# Designing a minibinder for a tail terminator

The target is the tail terminator from Alkalilimnicola ehrlichii: MHARAKIREAVAERLLLVQRVAGNVYETRLHALEGRELPGLTVATGNERSEQYTDDRDMRRELQVQVAVHVRGAHDFDREADSIAAEVESVLMTEPTLGGRLANFYLSETQPDYSGEGERRVGRLAMTFMATYYTYEDAPESIIPTEHEAD

The starting design is a 72-residue minibinder: NNSSESDQEILEKIRDALVKGDSEKALELLLELAKKHGMSKEEVRKLFRIGFKAVQAKNDDVVEILEEILNQ

The site combines a target helix, which carries acidic E9 and E13, hydrophobic L16 and L17, and polar Q19, with the loop and strand running from A22 to E27. The binder meets it with helix 2, the loop just before it, and helix 3. All structures and binding effects here are computational predictions, and none is an experimental measurement.

Each variant makes one substitution in the template, meaning the best design so far, and is compared with it. Substitutions always refer to the binder, and only an improved variant becomes the next template.

## The contact faces of helices 2 and 3

With F48H introduced, the predicted affinity of the binder for the target falls sharply. In the template, F48 on helix 3 rests against target L16, but the variant cannot be placed on the target with confidence. Histidine keeps a ring while being smaller and more polar, which probably makes it a poor partner for leucine.

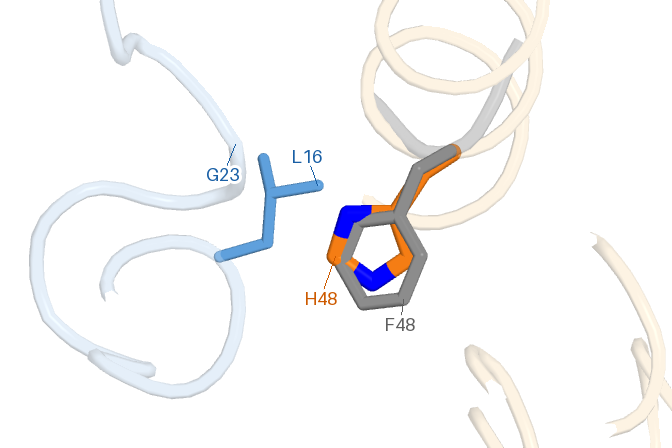
F48H is shown near target L16 and G23, with the old side chain in gray, the new one in orange and target residues in blue. In every panel, a dashed line is a polar contact in that particular model; the text goes by what most predictions agree on, which may be fewer bonds.

If R45I is applied, binding is predicted to go down steeply. Binder R45, on helix 3, lies along target A12, L16 and E27 and forms a salt bridge with E27. Isoleucine offers hydrophobic surface without the reach or the charge, which may be why no reliable complex emerges.

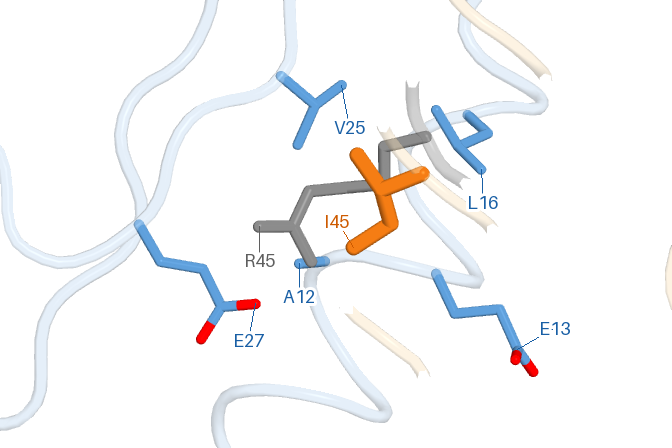
R45I is shown with target A12, E13, L16, V25 and E27.

In a word, the prediction for S23N is worse. Binder S23, on helix 2, hydrogen-bonds to target Q19, whereas asparagine only grazes target L17 and Q19. The backbone hydrogen bond from binder G21 to target Q19 also disappears, as does the contact of binder R45 with target A12. Both side chains are polar, so the difficulty may be the added length.

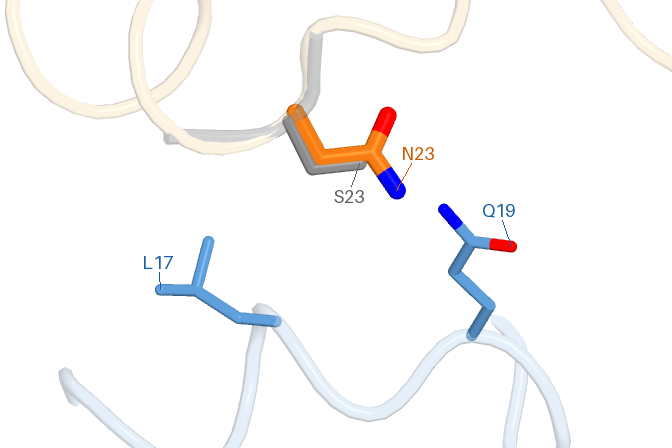
S23N is shown with target L17 and Q19.

The L31I variant is modelled to bind far less tightly than the template. Binder L31, on helix 2, leans against target E13, and with isoleucine the binding arrangement becomes uncertain. The two residues are isomers, which points to shape: isoleucine branches closer to the backbone and is somewhat less suited to a helix.

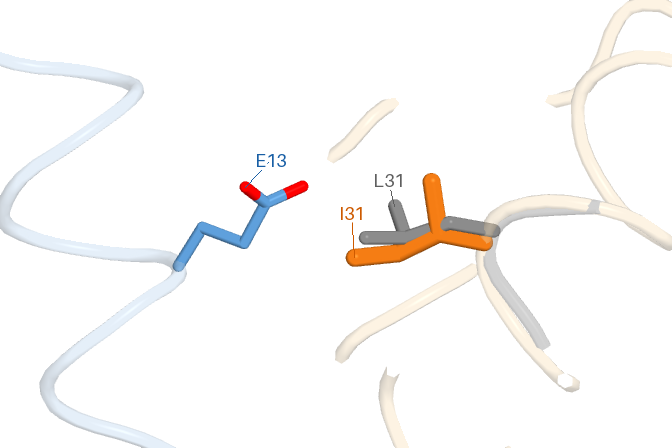
L31I is shown beside target E13.

R49K is expected to lower affinity greatly. Binder R49, on helix 3, lies against the target loop at G23 and N24, while the variant has no dependable placement. Lysine preserves the positive charge, so the useful feature is probably arginine's longer reach or its broad, flat tip.

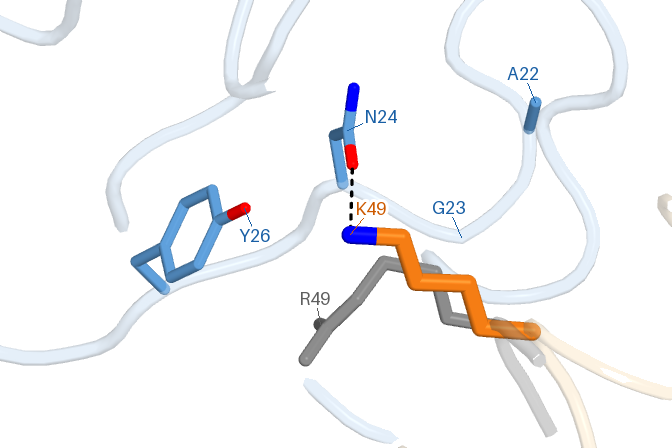
R49K is shown with target A22, G23, N24 and Y26.

Variant L31M shows a loss in computed affinity, though a milder one than L31I. Methionine keeps leucine's contact with target E13, so the contacts do not explain the drop. Its flexible, unbranched chain may adapt better than isoleucine while fitting less well than leucine.

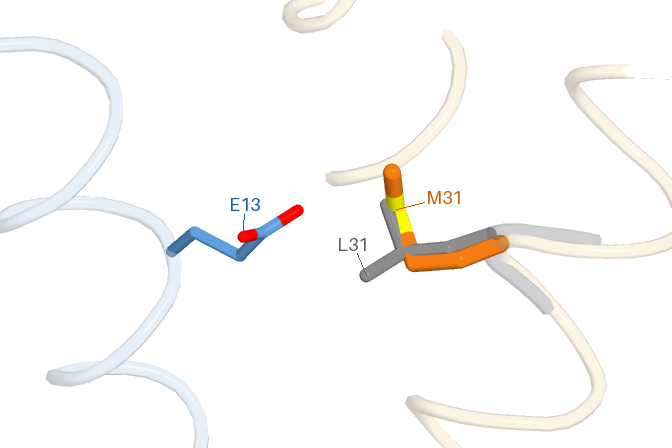
L31M is shown beside target E13.

## Outlying positions and the rim around target Q19

With K13E introduced, predicted affinity rises, and this variant becomes the template. Binder position 13 sits on helix 1, where neither lysine nor glutamate makes steady contact with the target. Elsewhere, binder R49 gains a contact with target Y26. The charge reversal may act indirectly, through the binder's own helices or its overall electrostatics, but the contacts do not establish how.

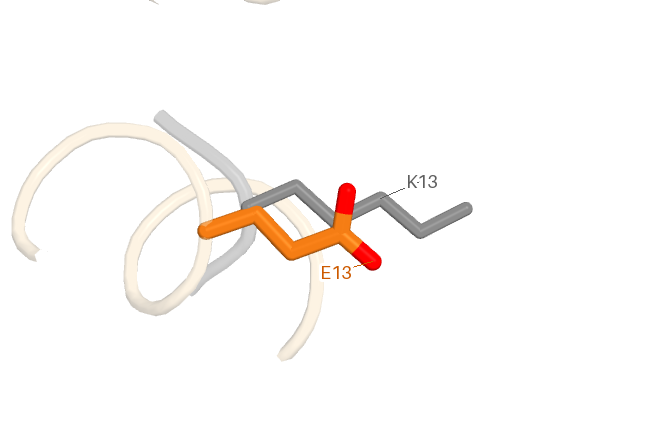
K13E is shown on the binder, with no target residue close enough to draw.

If F52W is applied to this new template, modelled binding goes down sharply. On helix 3, both rings touch target Q19 and A22. Helix 2, however, loses the hydrogen bond from binder S23 to target Q19, along with the contacts of binder E24 with target L17 and binder L27 with target E13. The larger ring seems to keep its own partners at the expense of the neighbouring helix.

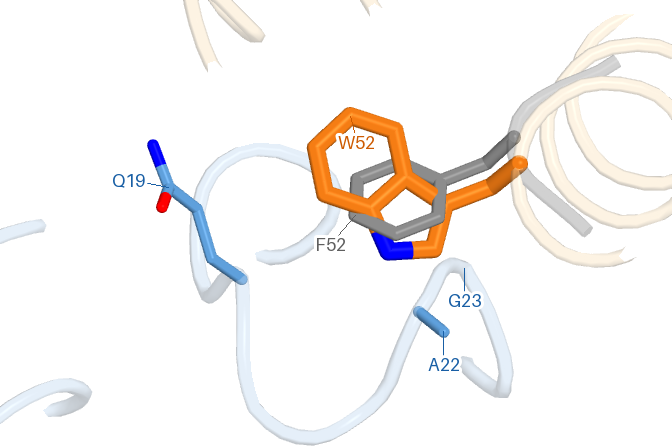
F52W is shown with target Q19, A22 and G23.

Summed up briefly, the forecast for E32K is much worse. Binder E32, on helix 2, has no steady partner on the target, yet lysine here leaves the complex poorly defined. Direct contacts cannot account for this, although a changed charge balance within the binder is one possibility.

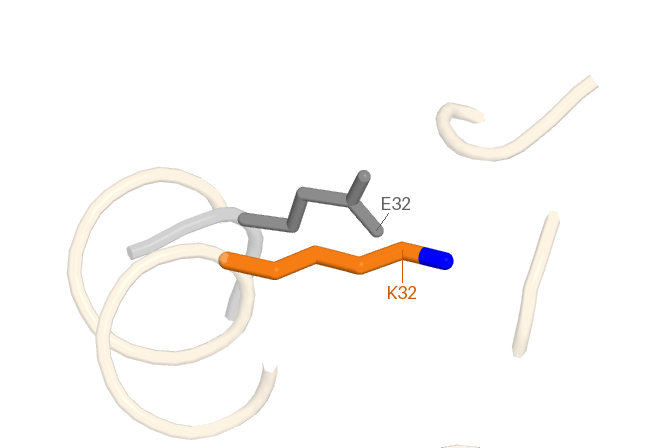
E32K is shown with the variant laid onto the earlier design's pose and no target residue close enough to draw.

The G21H variant is predicted to bind much more weakly than the template. Binder G21, in the loop before helix 2, uses its backbone to hydrogen-bond to target Q19, whereas histidine merely brushes that residue. Glycine can adopt backbone angles that are costly for other residues, and this loop may need that freedom.

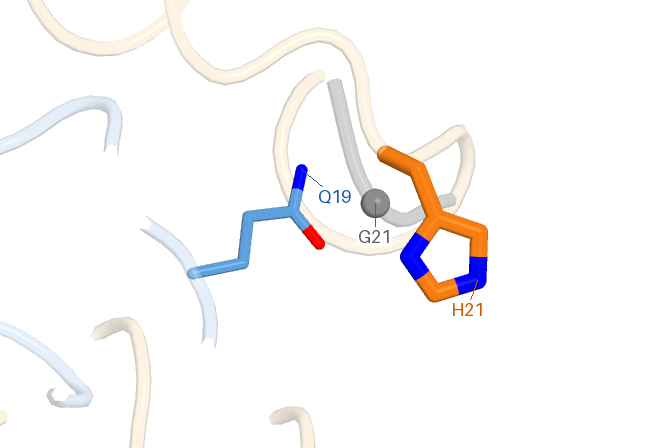
G21H is shown beside target Q19.

F52D is expected to reduce affinity severely. The ring of binder F52 covers target Q19 and A22, and with a short, charged aspartate in its place no convincing complex forms. Taken with F52W, this suggests that the position needs a nonpolar surface of about phenylalanine's size.

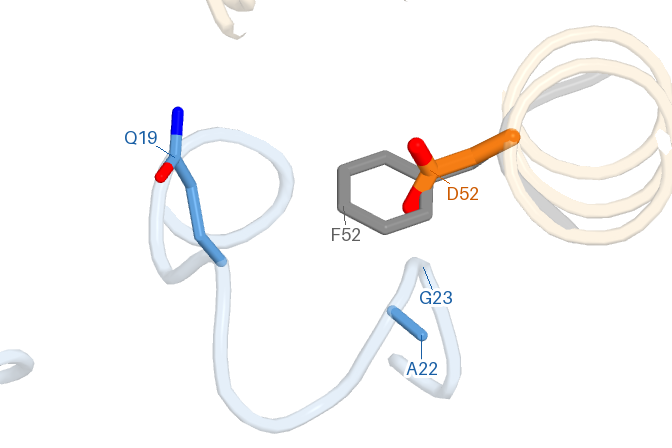
F52D is shown with target Q19, A22 and G23, with the variant laid onto the earlier design's pose.

## The surface around target L16 and L17

Variant R45H gives a large loss in predicted affinity. Where arginine spans target A12, L16 and E27, histidine leaves the binder's position unresolved. Like isoleucine, it is shorter than arginine, and it is mostly uncharged at neutral pH, so both results suggest a need for a long, positive side chain that reaches target E27.

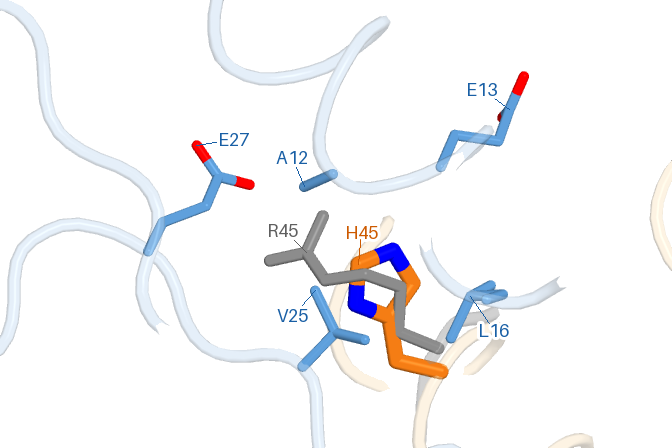
R45H is shown with target A12, E13, L16, V25 and E27.

With F48N introduced, computed affinity drops steeply. A small amide replaces the ring that meets target L16, and the binder has no well-defined seat on the target. As with histidine, the likely cause is a loss of hydrophobic cover for that leucine.

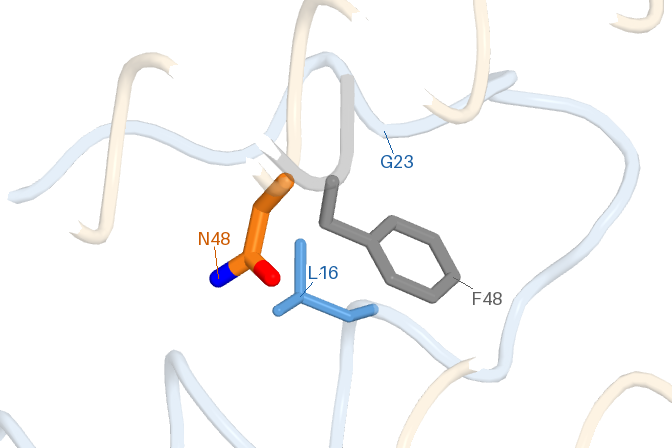
F48N is shown with target L16 and G23, with the variant laid onto the earlier design's pose.

If L27M is applied, binding is expected to weaken greatly. In the current template, binder L27 on helix 2 nestles against target E13 and L16, but the variant yields no trustworthy arrangement. Methionine is also hydrophobic, so leucine's compact, branched shape may be what matters.

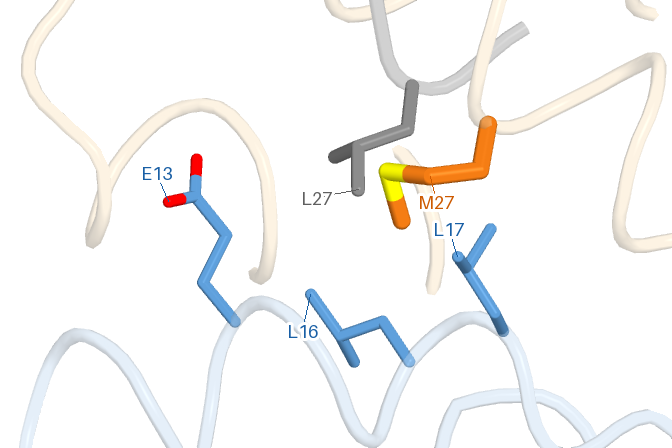
L27M is shown with target E13, L16 and L17.

The short verdict on E24T is a far worse prediction. Binder E24, on helix 2, lies against target L17, while threonine instead hydrogen-bonds to target Q19, and the binder shifts. Binder L27 moves from target E13 and L16 to Q19, binder E28 meets target L17, and binder K35 meets target E13. Binder S23 loses its hydrogen bond to target Q19. The new contacts apparently fail to compensate for those they displace.

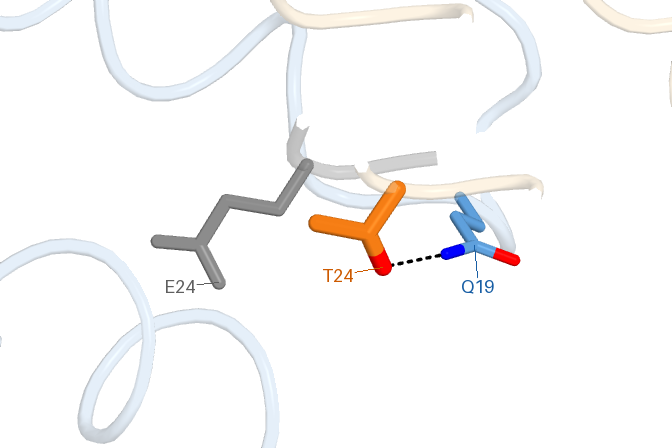
E24T is shown beside target Q19, with the old binder laid onto the new pose.

The L31I variant, now made in the template carrying K13E, is again modelled to bind far less tightly. Leucine's contact with target E13 once more gives way to an uncertain complex. Seeing this in both backgrounds strengthens the inference that isoleucine's shape is unsuitable here.

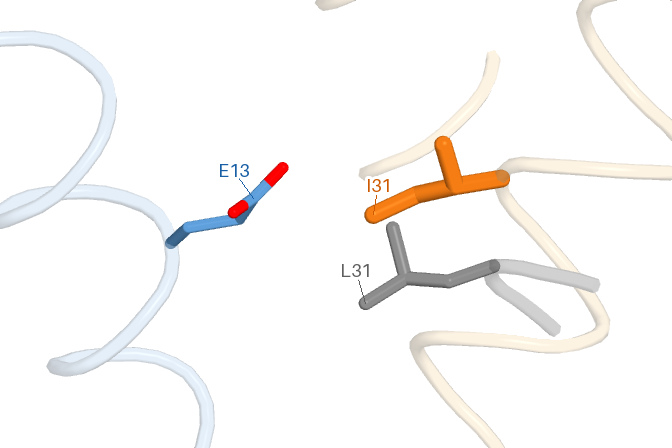
L31I is shown next to target E13.

## The acidic patch at target E9 and E13

K41S is expected to raise affinity, and it joins K13E in the template. Binder K41, on helix 3, touches target E9 and forms a salt bridge with target E13. Serine keeps the first contact and replaces the bridge with a hydrogen bond. Binder R45 now also touches target V25 and hydrogen-bonds to its backbone, while binder L27 loses contact with target E13 and L16, and binder L31 with target E13. The smaller residue may let helix 3 settle more favorably against the target strand, outweighing the lost salt bridge.

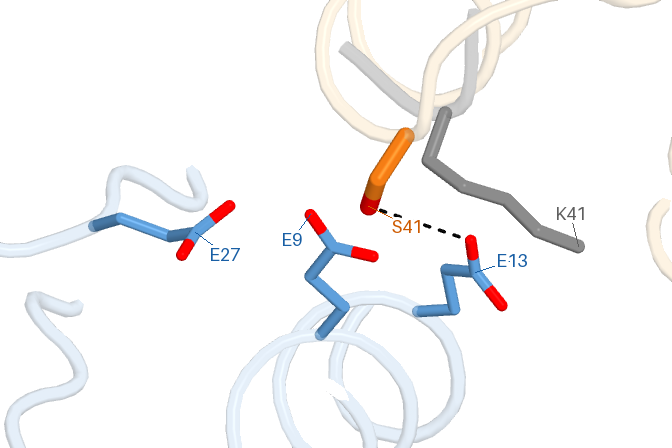
K41S is shown with target E9, E13 and E27.

Variant S41V brings a large loss in modelled affinity. Serine touches target E9 and hydrogen-bonds to target E13, whereas the valine variant cannot be positioned reliably. Valine is fairly small but has no hydroxyl, which suggests that small size alone is insufficient beside these acidic residues.

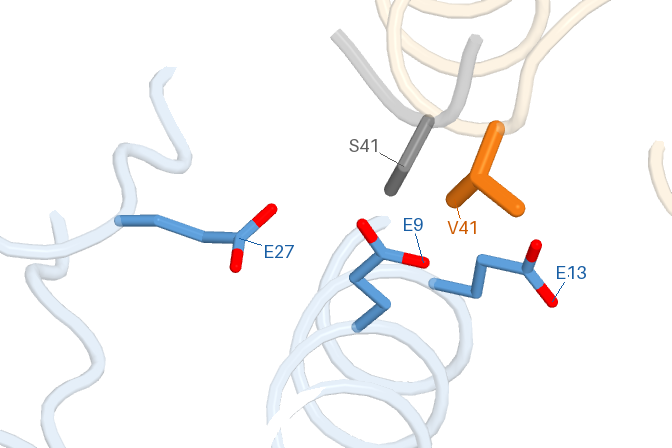
S41V is shown with target E9, E13 and E27.

With S41Y introduced, predicted affinity falls a long way. Serine's contacts with target E9 and E13 give way to an unresolved complex. Tyrosine has a hydroxyl, but carries it at the end of a bulky, rigid ring that probably cannot fit where a short serine or a flexible lysine can.

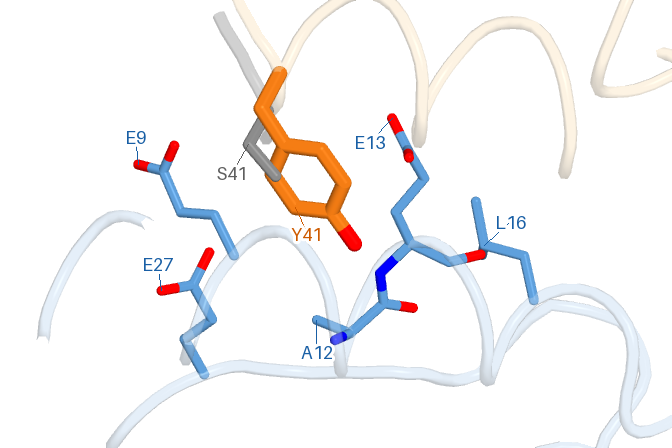
S41Y is shown with target E9, A12, E13, L16 and E27.

## The interface as a whole

The best design carries K13E/K41S and is predicted to bind far better than the starting design, with a confidently modelled interface: NNSSESDQEILEEIRDALVKGDSEKALELLLELAKKHGMSSEEVRKLFRIGFKAVQAKNDDVVEILEEILNQ

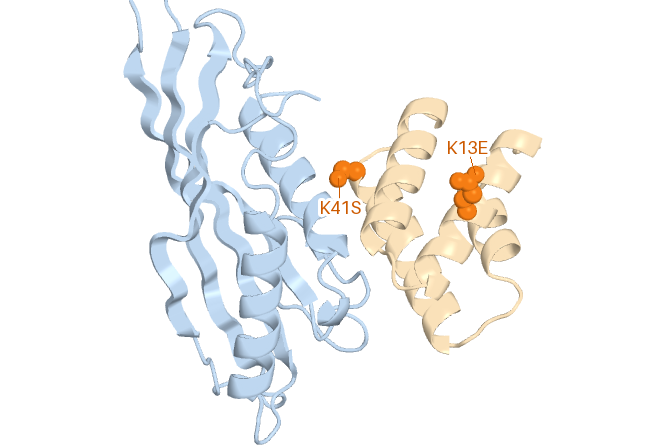
The final complex is shown with the target in pale blue, the binder in pale orange and the K13E/K41S side chains as orange spheres.

The predictions favor a binder whose helix 3 carries much of the interface. Position 41 does best with a small hydrogen-bonding serine facing target E9 and E13. Binder R45 supplies the length and charge to reach target E27 and the backbone of V25. Phenylalanines at binder positions 48 and 52 cover target L16 and the Q19 and A22 region, respectively, while binder R49 follows target G23, N24 and Y26. Binder K53 touches target A22 and hydrogen-bonds to N24, although no variant tests it.

Along the loop and helix 2, the predictions favor binder G21 and S23 for hydrogen bonds to target Q19, binder E24 for a salt bridge with target R14 and contact with L17, and binder L27 against that same target leucine. Leucine is also the best residue tried at binder position 31, although its direct contact is absent from the final complex. Away from the site, glutamate is preferred to lysine at binder positions 13 and 32.

The predictions argue against polar replacements for the binder's interface phenylalanines, a larger ring at 52, shorter residues at 24 or 45, and valine or tyrosine at 41. Even conservative exchanges, such as arginine to lysine or leucine to isoleucine, can be costly, so this target appears to want a close match in shape as well as chemistry.